Client: The target is a DUF3224 domain-containing protein from Saccharothrix, possibly just one domain of it, and the binder is a 64-residue minibinder. Here are the starting sequences.

Target: MGTQAKSDFEILTWDQDALPGADGGVMATRTTSRHRLSGDIEGEAVAELLMAHAGETYAGIMGMFRVTGSIAGRSGTFVLRNNAVFESGAVRGEVSVVPGSATGELAGLSGDGEYRSEGTRAGVITLDYDLG

Starting binder: MSAKLRLENGLSAEKQEELKKDLEKKYGVSAEDIIVVLSEEVLEKNHPIGIFAKVLEAYKKYKQ

Predicted starting complex, target first:
Amino acid sequence: MGTQAKSDFEILTWDQDALPGADGGVMATRTTSRHRLSGDIEGEAVAELLMAHAGETYAGIMGMFRVTGSIAGRSGTFVLRNNAVFESGAVRGEVSVVPGSATGELAGLSGDGEYRSEGTRAGVITLDYDLG
Amino acid sequence: MSAKLRLENGLSAEKQEELKKDLEKKYGVSAEDIIVVLSEEVLEKNHPIGIFAKVLEAYKKYKQ
């Protein structure tokens, strides 16, 4: 198995738009948000997300995180695919490194991970990764 | 730090004002025109997805 990175994250900005066609049914939105990452992954992540809201308590979430920073002292950028759910105040997501997206000292990065937030702007992410 | 939700411009000025007052009373958010903004105090205690989901549900009622 590879190495695990663990980091805290915190929302810095959150810009969300209701998408056209959101009438009496499921509301669709898109969001751009910036996050600070601290821990084994240090830096900033920009999220581009699409969400389908089923009432107040549930949303299906998909998109990507564009990360700039370092993993365990190795600097670069990389992209994580994001598939997540908001349910009753909590967010739980699964992420994976987009093959070929990593740059710099992180070139060749692969990995899968998950993140959680329990009702606040902050949460924890883990990534099981390999640098080839 | 900031969080905002932009709603579609589909309400009369009267309904926008009613929605603004309702959202401020129920959720402690501020609304100006078609943009709902969360204060830093609200963001410290709440994830924006949850609050904005409530705002979206309220908006649906006023849109009808």

Consultant: Every structure and binding effect we discuss here is computed by a model, so none of it should be taken as an experimental result.

Client: Start with S30V+I51M, in the binder's strand 2 and helix 3. Does the pair improve binding, or is it a liability?

Consultant: It improves predicted binding, so both substitutions go into the current lead. Neither position has a lasting contact with the target, before or after. The modelled changes are elsewhere: binder R6 gains a salt bridge with target D17, F52 reaches target Q16, and Y59 reaches target M27, while S2 loses its backbone pairing with target L12. The contacts don't show how residues 30 and 51 would cause this, and the two aren't separated.

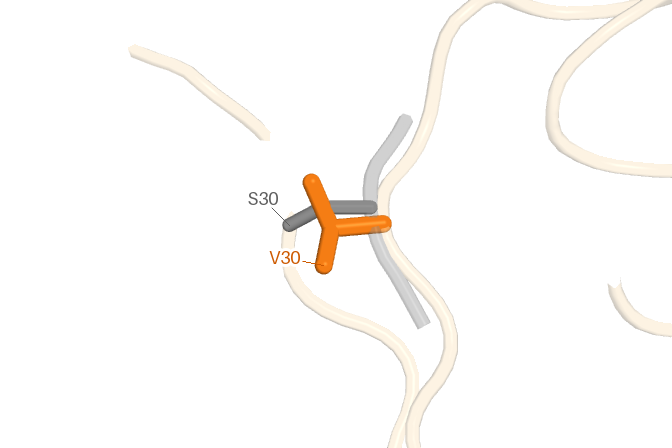
Close-up of S30V on the binder, old side chain gray and new one orange; the target's residues would be blue, but none is close enough to be drawn. These views use one predicted model apiece and draw its polar contacts as dashes; the discussion ignores those that don't recur across predictions.

Client: Before I put R6Y+A53E on the order sheet, tell me: does it hurt binding to the target? R6 is in strand 1 and A53 in helix 3.

Consultant: Yes, predicted binding suffers badly, and the current lead stays. There, R6 pairs through its backbone with target Q16 and A18 and forms a salt bridge with target D17, while A53 rests against target E56. The model can't settle where either new side chain sits. One likely problem is that A53E puts a negative charge beside the acidic E56, but the round doesn't separate it from R6Y.

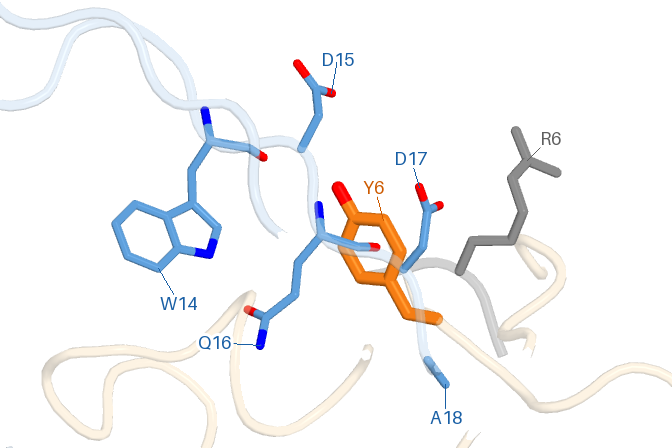
Close-up of R6Y laid onto the earlier design's pose, with target residues W14, D15, Q16, D17 and A18.

Client: Staying in strand 1, is the K4I+R6K variant worse at binding the target than the current lead?

Consultant: Yes, it is predicted to be worse, so neither substitution is kept. Position 4 holds its backbone pairing with target W14 and Q16 whether it is lysine or isoleucine. Position 6 also keeps its backbone pairing, with Q16 and A18, but K6 loses the contact and salt bridge that R6 has with target D17. Binder M1 also comes away from target R121. The lost charge pairing with D17 may be part of the cost, though K4I could contribute too.

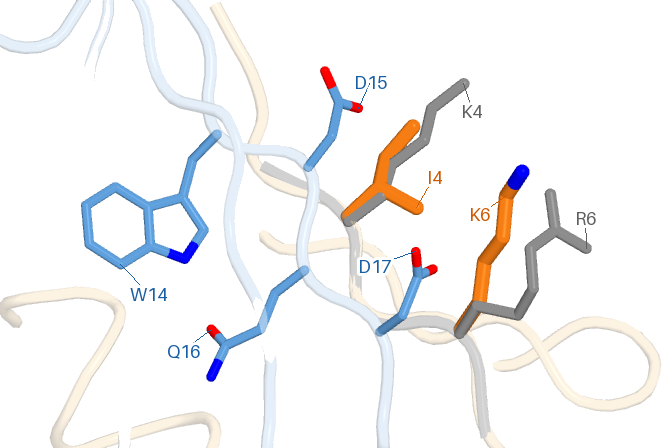
Close-up of R6K and K4I on the binder, with target residues W14, D15, Q16 and D17.

Client: Is this binder improved by Y27M+K54E, one in helix 1 and the other in helix 3?

Consultant: It appears not; predicted binding worsens by a large margin, and the current lead is unchanged. Y27 only grazes target E56, whereas K54 lies against that same residue and forms a salt bridge with it. Neither replacement gets a reliable modelled position. K54E swaps a positive charge for a negative one facing an acid, so repulsion is a reasonable inference, though Y27M isn't ruled out as a contributor.

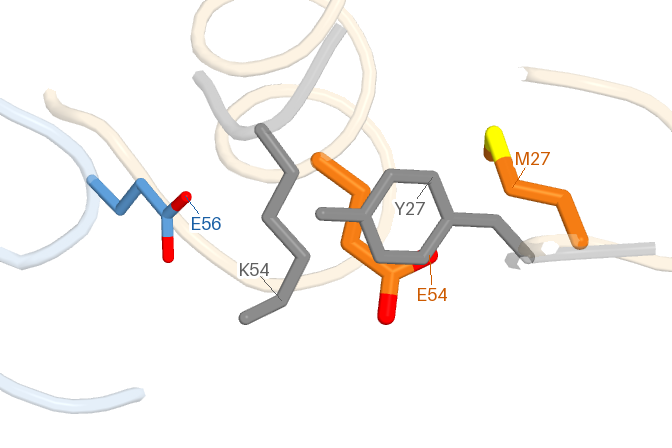
Close-up of K54E and Y27M laid onto the earlier design's pose, with target residue E56.

Client: Now R6N by itself. Does it improve binding, or is it a liability?

Consultant: It's a predicted liability, and R6 stays in the current lead. This round tests the position alone. R6 has its salt bridge with target D17 and its backbone pairing with Q16 and A18; the model gives N6 no dependable placement. Asparagine carries no charge, so it can't replace that salt bridge, which probably explains at least some of the loss.

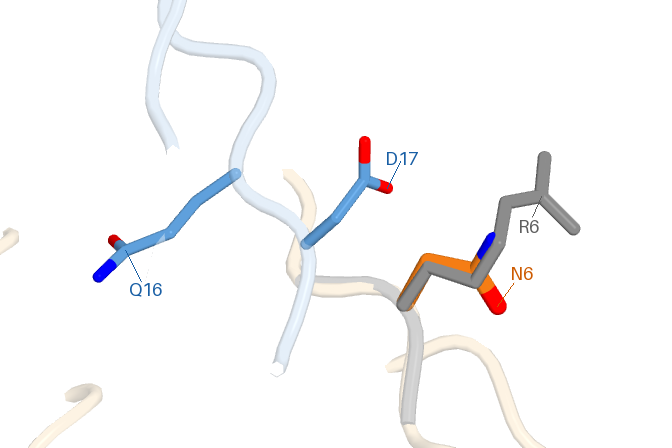
Close-up of R6N on the binder, with target residues Q16 and D17.

Client: Before I put R6Y+P48L on the order sheet, tell me: does it hurt binding to the target? P48 is at the start of helix 3.

Consultant: Yes, predicted binding drops sharply, so the current lead stands. P48 sits against target I11 and W14, and R6 has the D17 salt bridge already described. Neither tyrosine nor leucine is placed reliably at these positions. Tyrosine lacks the positive charge that answers D17, which may matter here, but the result can't be divided between the two substitutions.

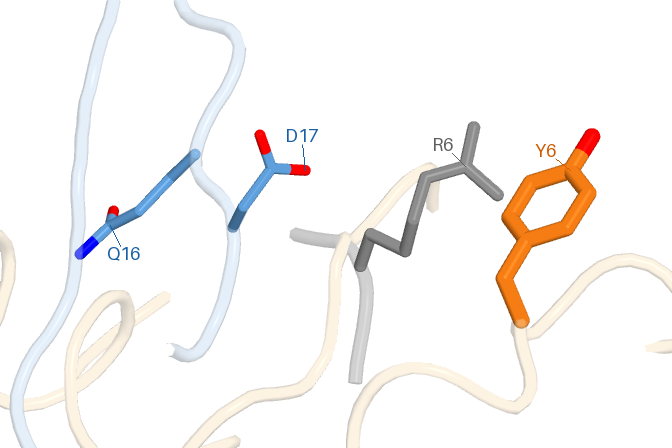
Close-up of R6Y laid onto the earlier design's pose, with target residues Q16 and D17.

Client: Is the R6Y+I49L variant worse at binding the target than the current lead? I49 is in helix 3.

Consultant: Yes, it is predicted to be far worse, and it isn't carried forward. I49 fits among target W14, M51 and F86, a largely hydrophobic patch. Again, the model is unsure of both new side chains. Leucine is as hydrophobic as isoleucine and about the same size, so R6Y is the likelier culprit, but that is only an inference because tyrosine hasn't been tried alone.

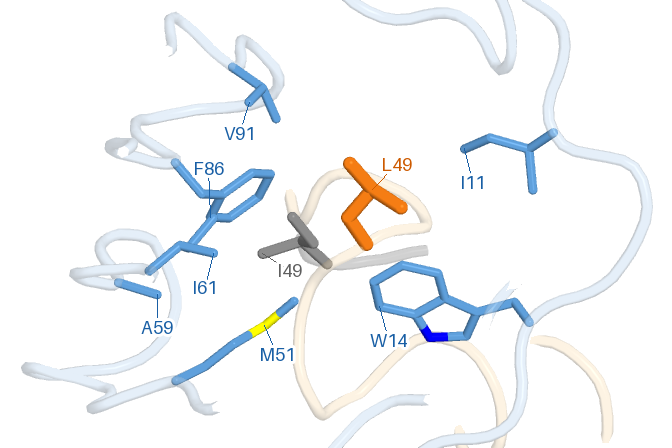
Close-up of I49L on the binder, with target residues I11, W14, M51, A59, I61, F86 and V91.

Client: Is this binder improved by L7F+L56V, in strand 1 and helix 3?

Consultant: It appears not; predicted binding worsens, and the current lead is kept. L7 does no more than brush target A18. L56 is more engaged, resting on target M27, T29 and H53. Neither new side chain has a trustworthy modelled position. Valine is smaller than leucine and may fill the space at 56 less well, but L7F was changed at the same time.

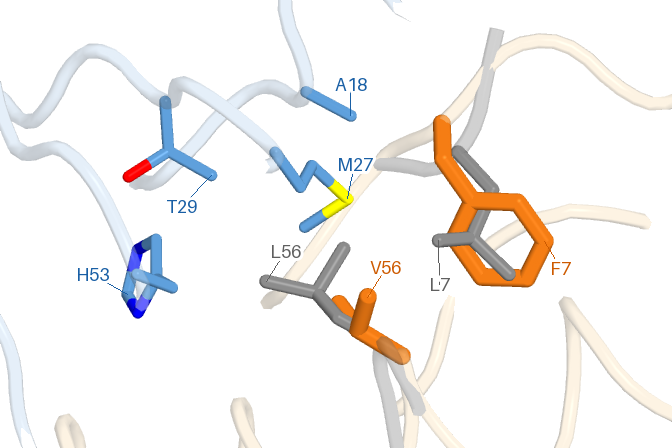
Close-up of L56V and L7F on the binder, with target residues A18, M27, T29 and H53.

Client: Does E44R+I49V improve binding, or is it a liability? That covers helix 2 and helix 3.

Consultant: It's a predicted liability, so both original residues remain. In the current lead E44 has only a light touch on target T120, while I49 packs against target W14, M51 and F86. The model is unsure about both replacements. Valine offers less hydrophobic surface than isoleucine, which could weaken that patch, but the charge reversal at 44 may matter as well.

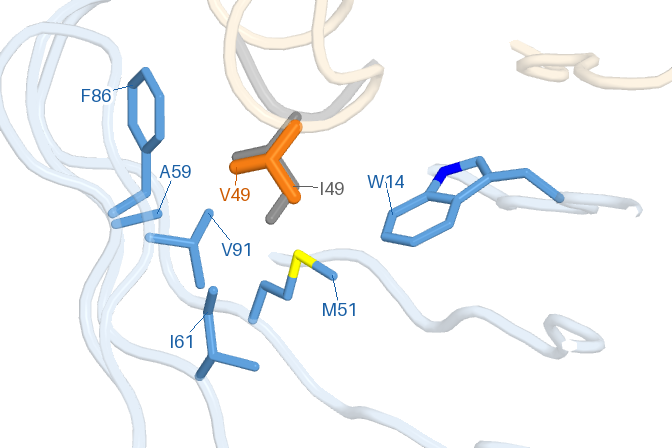
Close-up of I49V on the binder, with target residues W14, M51, A59, I61, F86 and V91.

Client: Before I put K4R on the order sheet, tell me: does it hurt binding to the target?

Consultant: No, it actually helps in the prediction, and R4 joins the current lead. The backbone pairing with target W14 and Q16 is the same as before. What's new is a side-chain contact: R4 lies against target D15 and forms a salt bridge with it, which K4 did not. Binder S2 also regains its backbone pairing with target L12, and L5 touches target D17. The gain probably comes from the new polar contact with D15.

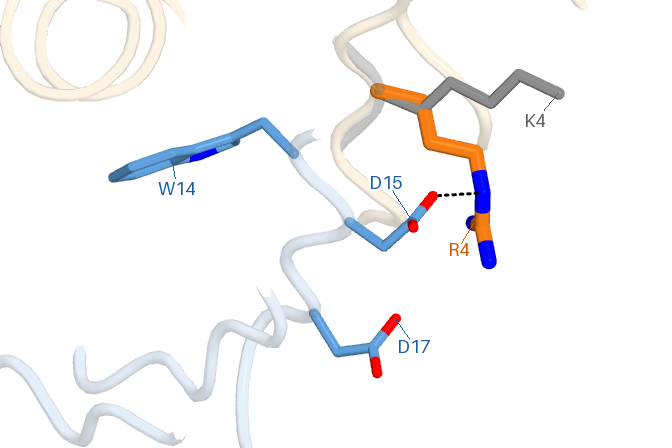
Close-up of K4R on the binder, with target residues W14, D15 and D17.

Client: Is the R6K+D33G variant worse at binding the target than the current lead? D33 is in a loop.

Consultant: No, it is predicted to be far better, and both substitutions are carried forward. In this lead R6 touches target D17 without a modelled salt bridge, and K6 keeps that contact along with the backbone pairing to Q16 and A18. Residue 33 has no lasting contact with the target as either aspartate or glycine. M1 even loses its contact with target L12. The contacts therefore don't account for such a large gain, and neither substitution can claim it.

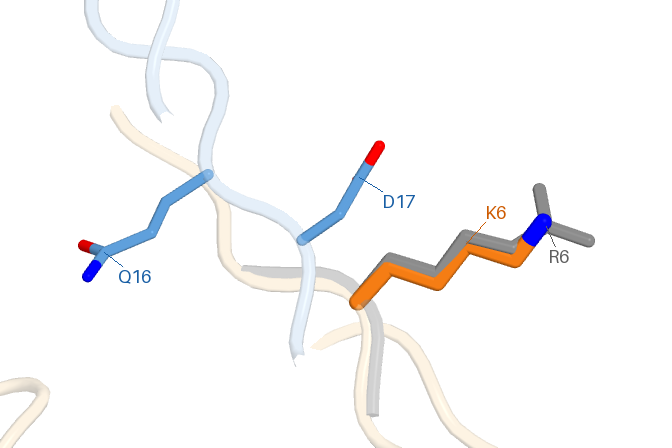
Close-up of R6K on the binder, with target residues Q16 and D17.

Client: Is this binder improved by R4N?

Consultant: It appears not; predicted binding is about the same, so R4 stays in the current lead. N4 keeps the backbone pairing with target W14 and Q16. It also stays against target D15, exchanging arginine's salt bridge for a hydrogen bond. Asparagine is uncharged but polar, so a polar contact with D15 may be enough here.

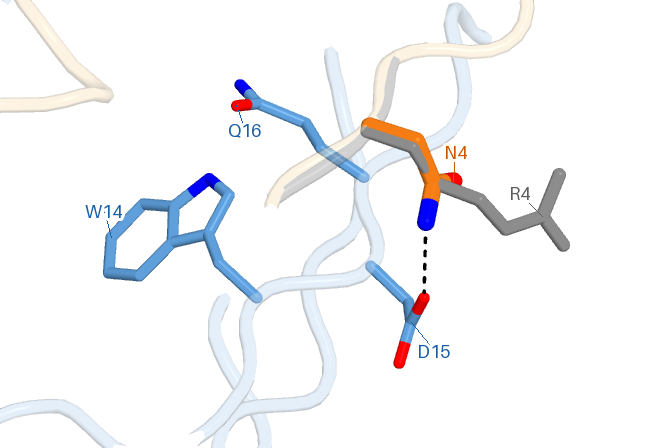
Close-up of R4N on the binder, with target residues W14, D15 and Q16.

Client: Does L43H+A53H improve binding, or is it a liability? These are in helices 2 and 3.

Consultant: It's a serious predicted liability, and the current lead is unchanged. That's surprising from the contacts alone. L43 only skims target R121, while H43 rests on it. A53 touches just target E56, while H53 adds the target's own H53 and F86, with hydrogen bonds to target H53 and to the backbone of G55 and E56. On the other side, binder E40 loses its salt bridge with R121, A3 leaves W14, and K54 no longer packs on E56. These contacts don't explain a drop of this size.

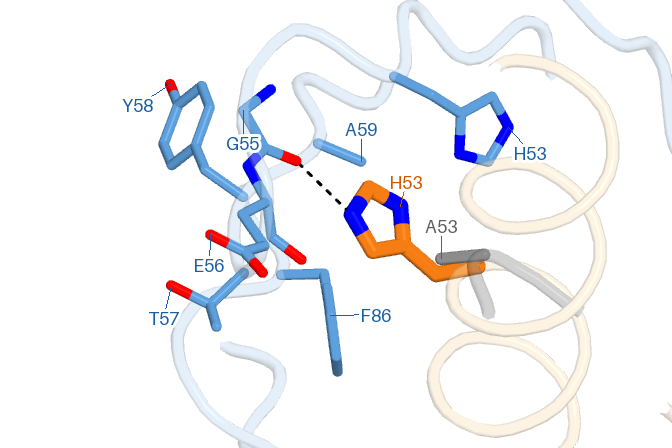
Close-up of A53H on the binder, with target residues H53, G55, E56, T57, Y58, A59 and F86.

Client: Before I put E40D+L56V on the order sheet, tell me: does it hurt binding to the target?

Consultant: Yes, predicted binding suffers, and neither substitution is adopted. D40 still forms the salt bridge that E40 has with target R121. At 56 the contacts shrink: leucine touches target M27, T29 and H53, but valine touches only M27. The smaller hydrophobic side chain is the likelier source of the loss, though E40D can't be excluded.

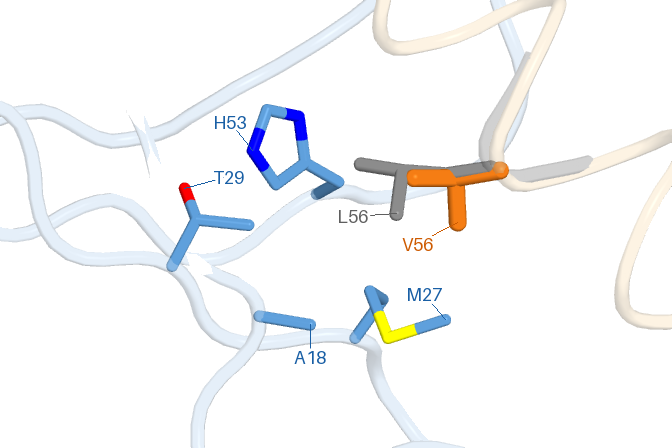
Close-up of L56V on the binder, with target residues A18, M27, T29 and H53.

Client: Is the L7M+L43K variant worse at binding the target than the current lead?

Consultant: No, it is predicted to be equivalent, so the current lead stays as it is. M7 grazes target A18 just as L7 does, and K43 gives up a slight touch on target R121. The model also loses A3 against W14, L5 against D17, and the salt bridge between binder E40 and target R121. Since the overall prediction barely moves, those contacts may count for little, or something unseen may offset them.

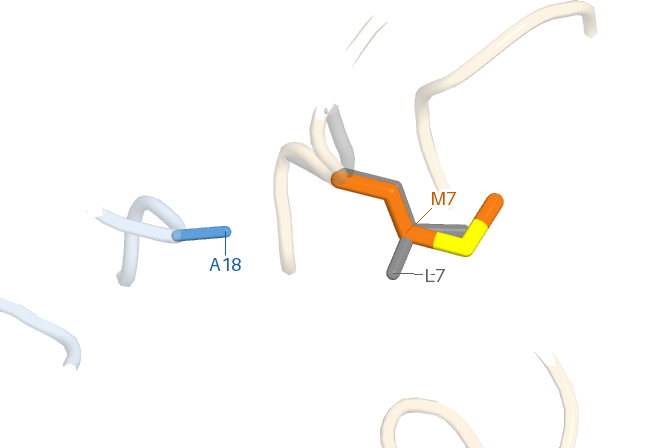
Close-up of L7M on the binder, with target residue A18.

Client: Is this binder improved by S2K+E44D, in strand 1 and helix 2?

Consultant: It appears not; nothing much changes in the prediction, and the current lead keeps S2 and E44. K2 retains its backbone pairing with target W14 but loses the one with L12. D44 gains a salt bridge with target R121, where E44 only grazed T120. The gain and the loss may cancel out, but the round can't show that.

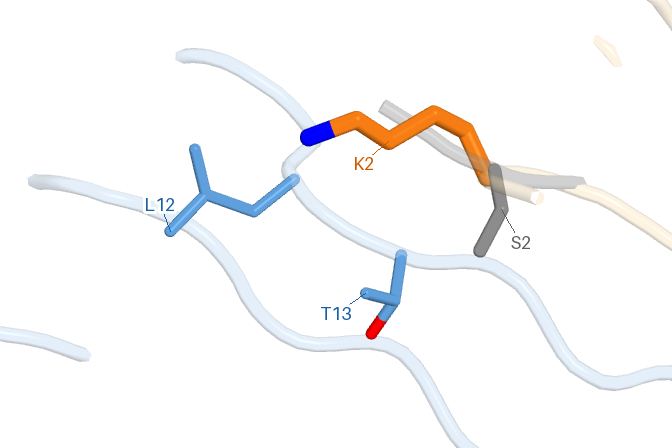
Close-up of S2K on the binder, with target residues L12 and T13.

Client: Does S2K+E57L improve binding, or is it a liability? E57 is in helix 3.

Consultant: It improves predicted binding, and both substitutions enter the current lead. This time K2 keeps the backbone pairing with both L12 and W14. E57 sits against target G55 and E56; L57 keeps those contacts and adds M27. Elsewhere the changes are mixed: the backbone of L43 bonds to T120 and H47 reaches F86, but H47 loses its backbone pairing with G119, P48 leaves I11, and K60 leaves M27. Leucine suits the hydrophobic M27, a plausible source of the gain, though S2K may share in it.

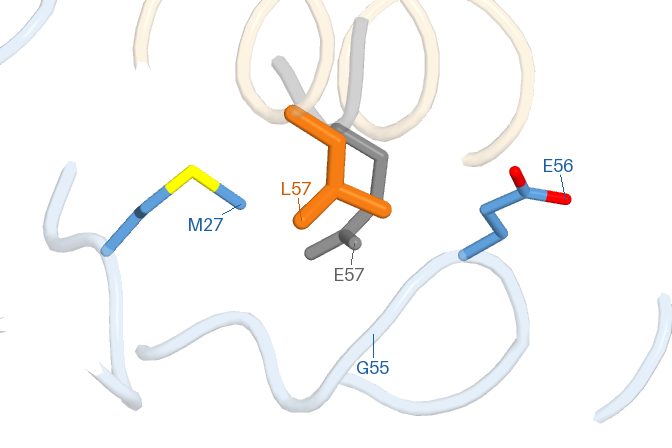
Close-up of E57L on the binder, with target residues M27, G55 and E56.

Client: Before I put K2G+F52M on the order sheet, tell me: does it hurt binding to the target?

Consultant: Yes, predicted binding suffers, so K2 and F52 stay. G2 keeps its backbone pairing with target W14 but not with L12. F52 rests on target W14 and Q16, whereas M52 touches only Q16. Losing an aromatic side chain beside W14 is a likely cost, but K2G may add to it.

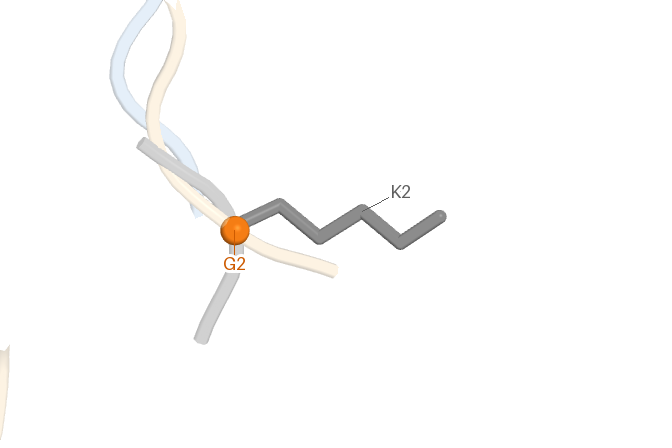
Close-up of K2G on the binder, with no target residue close enough to be drawn.

Client: Which design comes out on top, then?

Consultant: The current lead after S2K+E57L. It carries S2K, K4R, R6K, S30V, D33G, I51M and E57L, and is predicted to bind far better than the starting design.

Final binder: MKARLKLENGLSAEKQEELKKDLEKKYGVVAEGIIVVLSEEVLEKNHPIGMFAKVLLAYKKYKQ

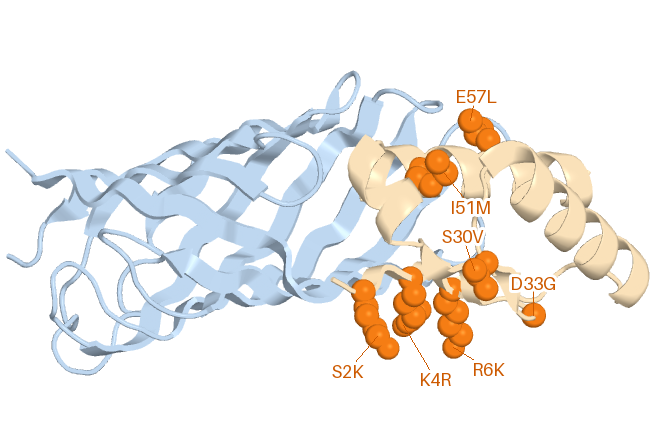
The whole final complex, target pale blue and binder pale orange, with the side chains that differ from the start as orange spheres.

Client: So what does this target want from a binder?

Consultant: The predictions favor two cooperating surfaces. The first is binder strand 1, whose residues 2, 4 and 6 pair through their backbones with the target strand from L12 to A18. Position 4 favors a polar side chain that reaches D15; arginine and asparagine come out about equal. Position 6, near D17, favors a positive charge. Asparagine alone is predicted to be worse there, and tyrosine appears only in pairs that do far worse. Lysine is in the final design, but it arrived with D33G and had been in a losing pair earlier, so its own value is unsettled.

The second surface is helix 3. P48, I49 and F52 cover the target's W14, with I49 also reaching M51 and F86, so this stretch favors hydrophobic side chains, with an aromatic at 52. Position 56 favors leucine over the smaller valine, which appears in two losing pairs. Leucine at 57 looks useful beside M27. Near target E56, K54 supplies a fitting positive charge and A53 a small side chain. Acids at 53 or 54, and histidine at 53, are best avoided, although each was tested only alongside another change.

Acidic residues at 40 and 44 can pair with target R121, but the prediction held steady in one round where the bridge from 40 was lost, so I'd treat that contact as helpful at most. Finally, residues 30, 33 and 51 don't touch the target, yet they changed in winning rounds. A position away from the interface can still matter to the prediction, even when the contacts can't say why.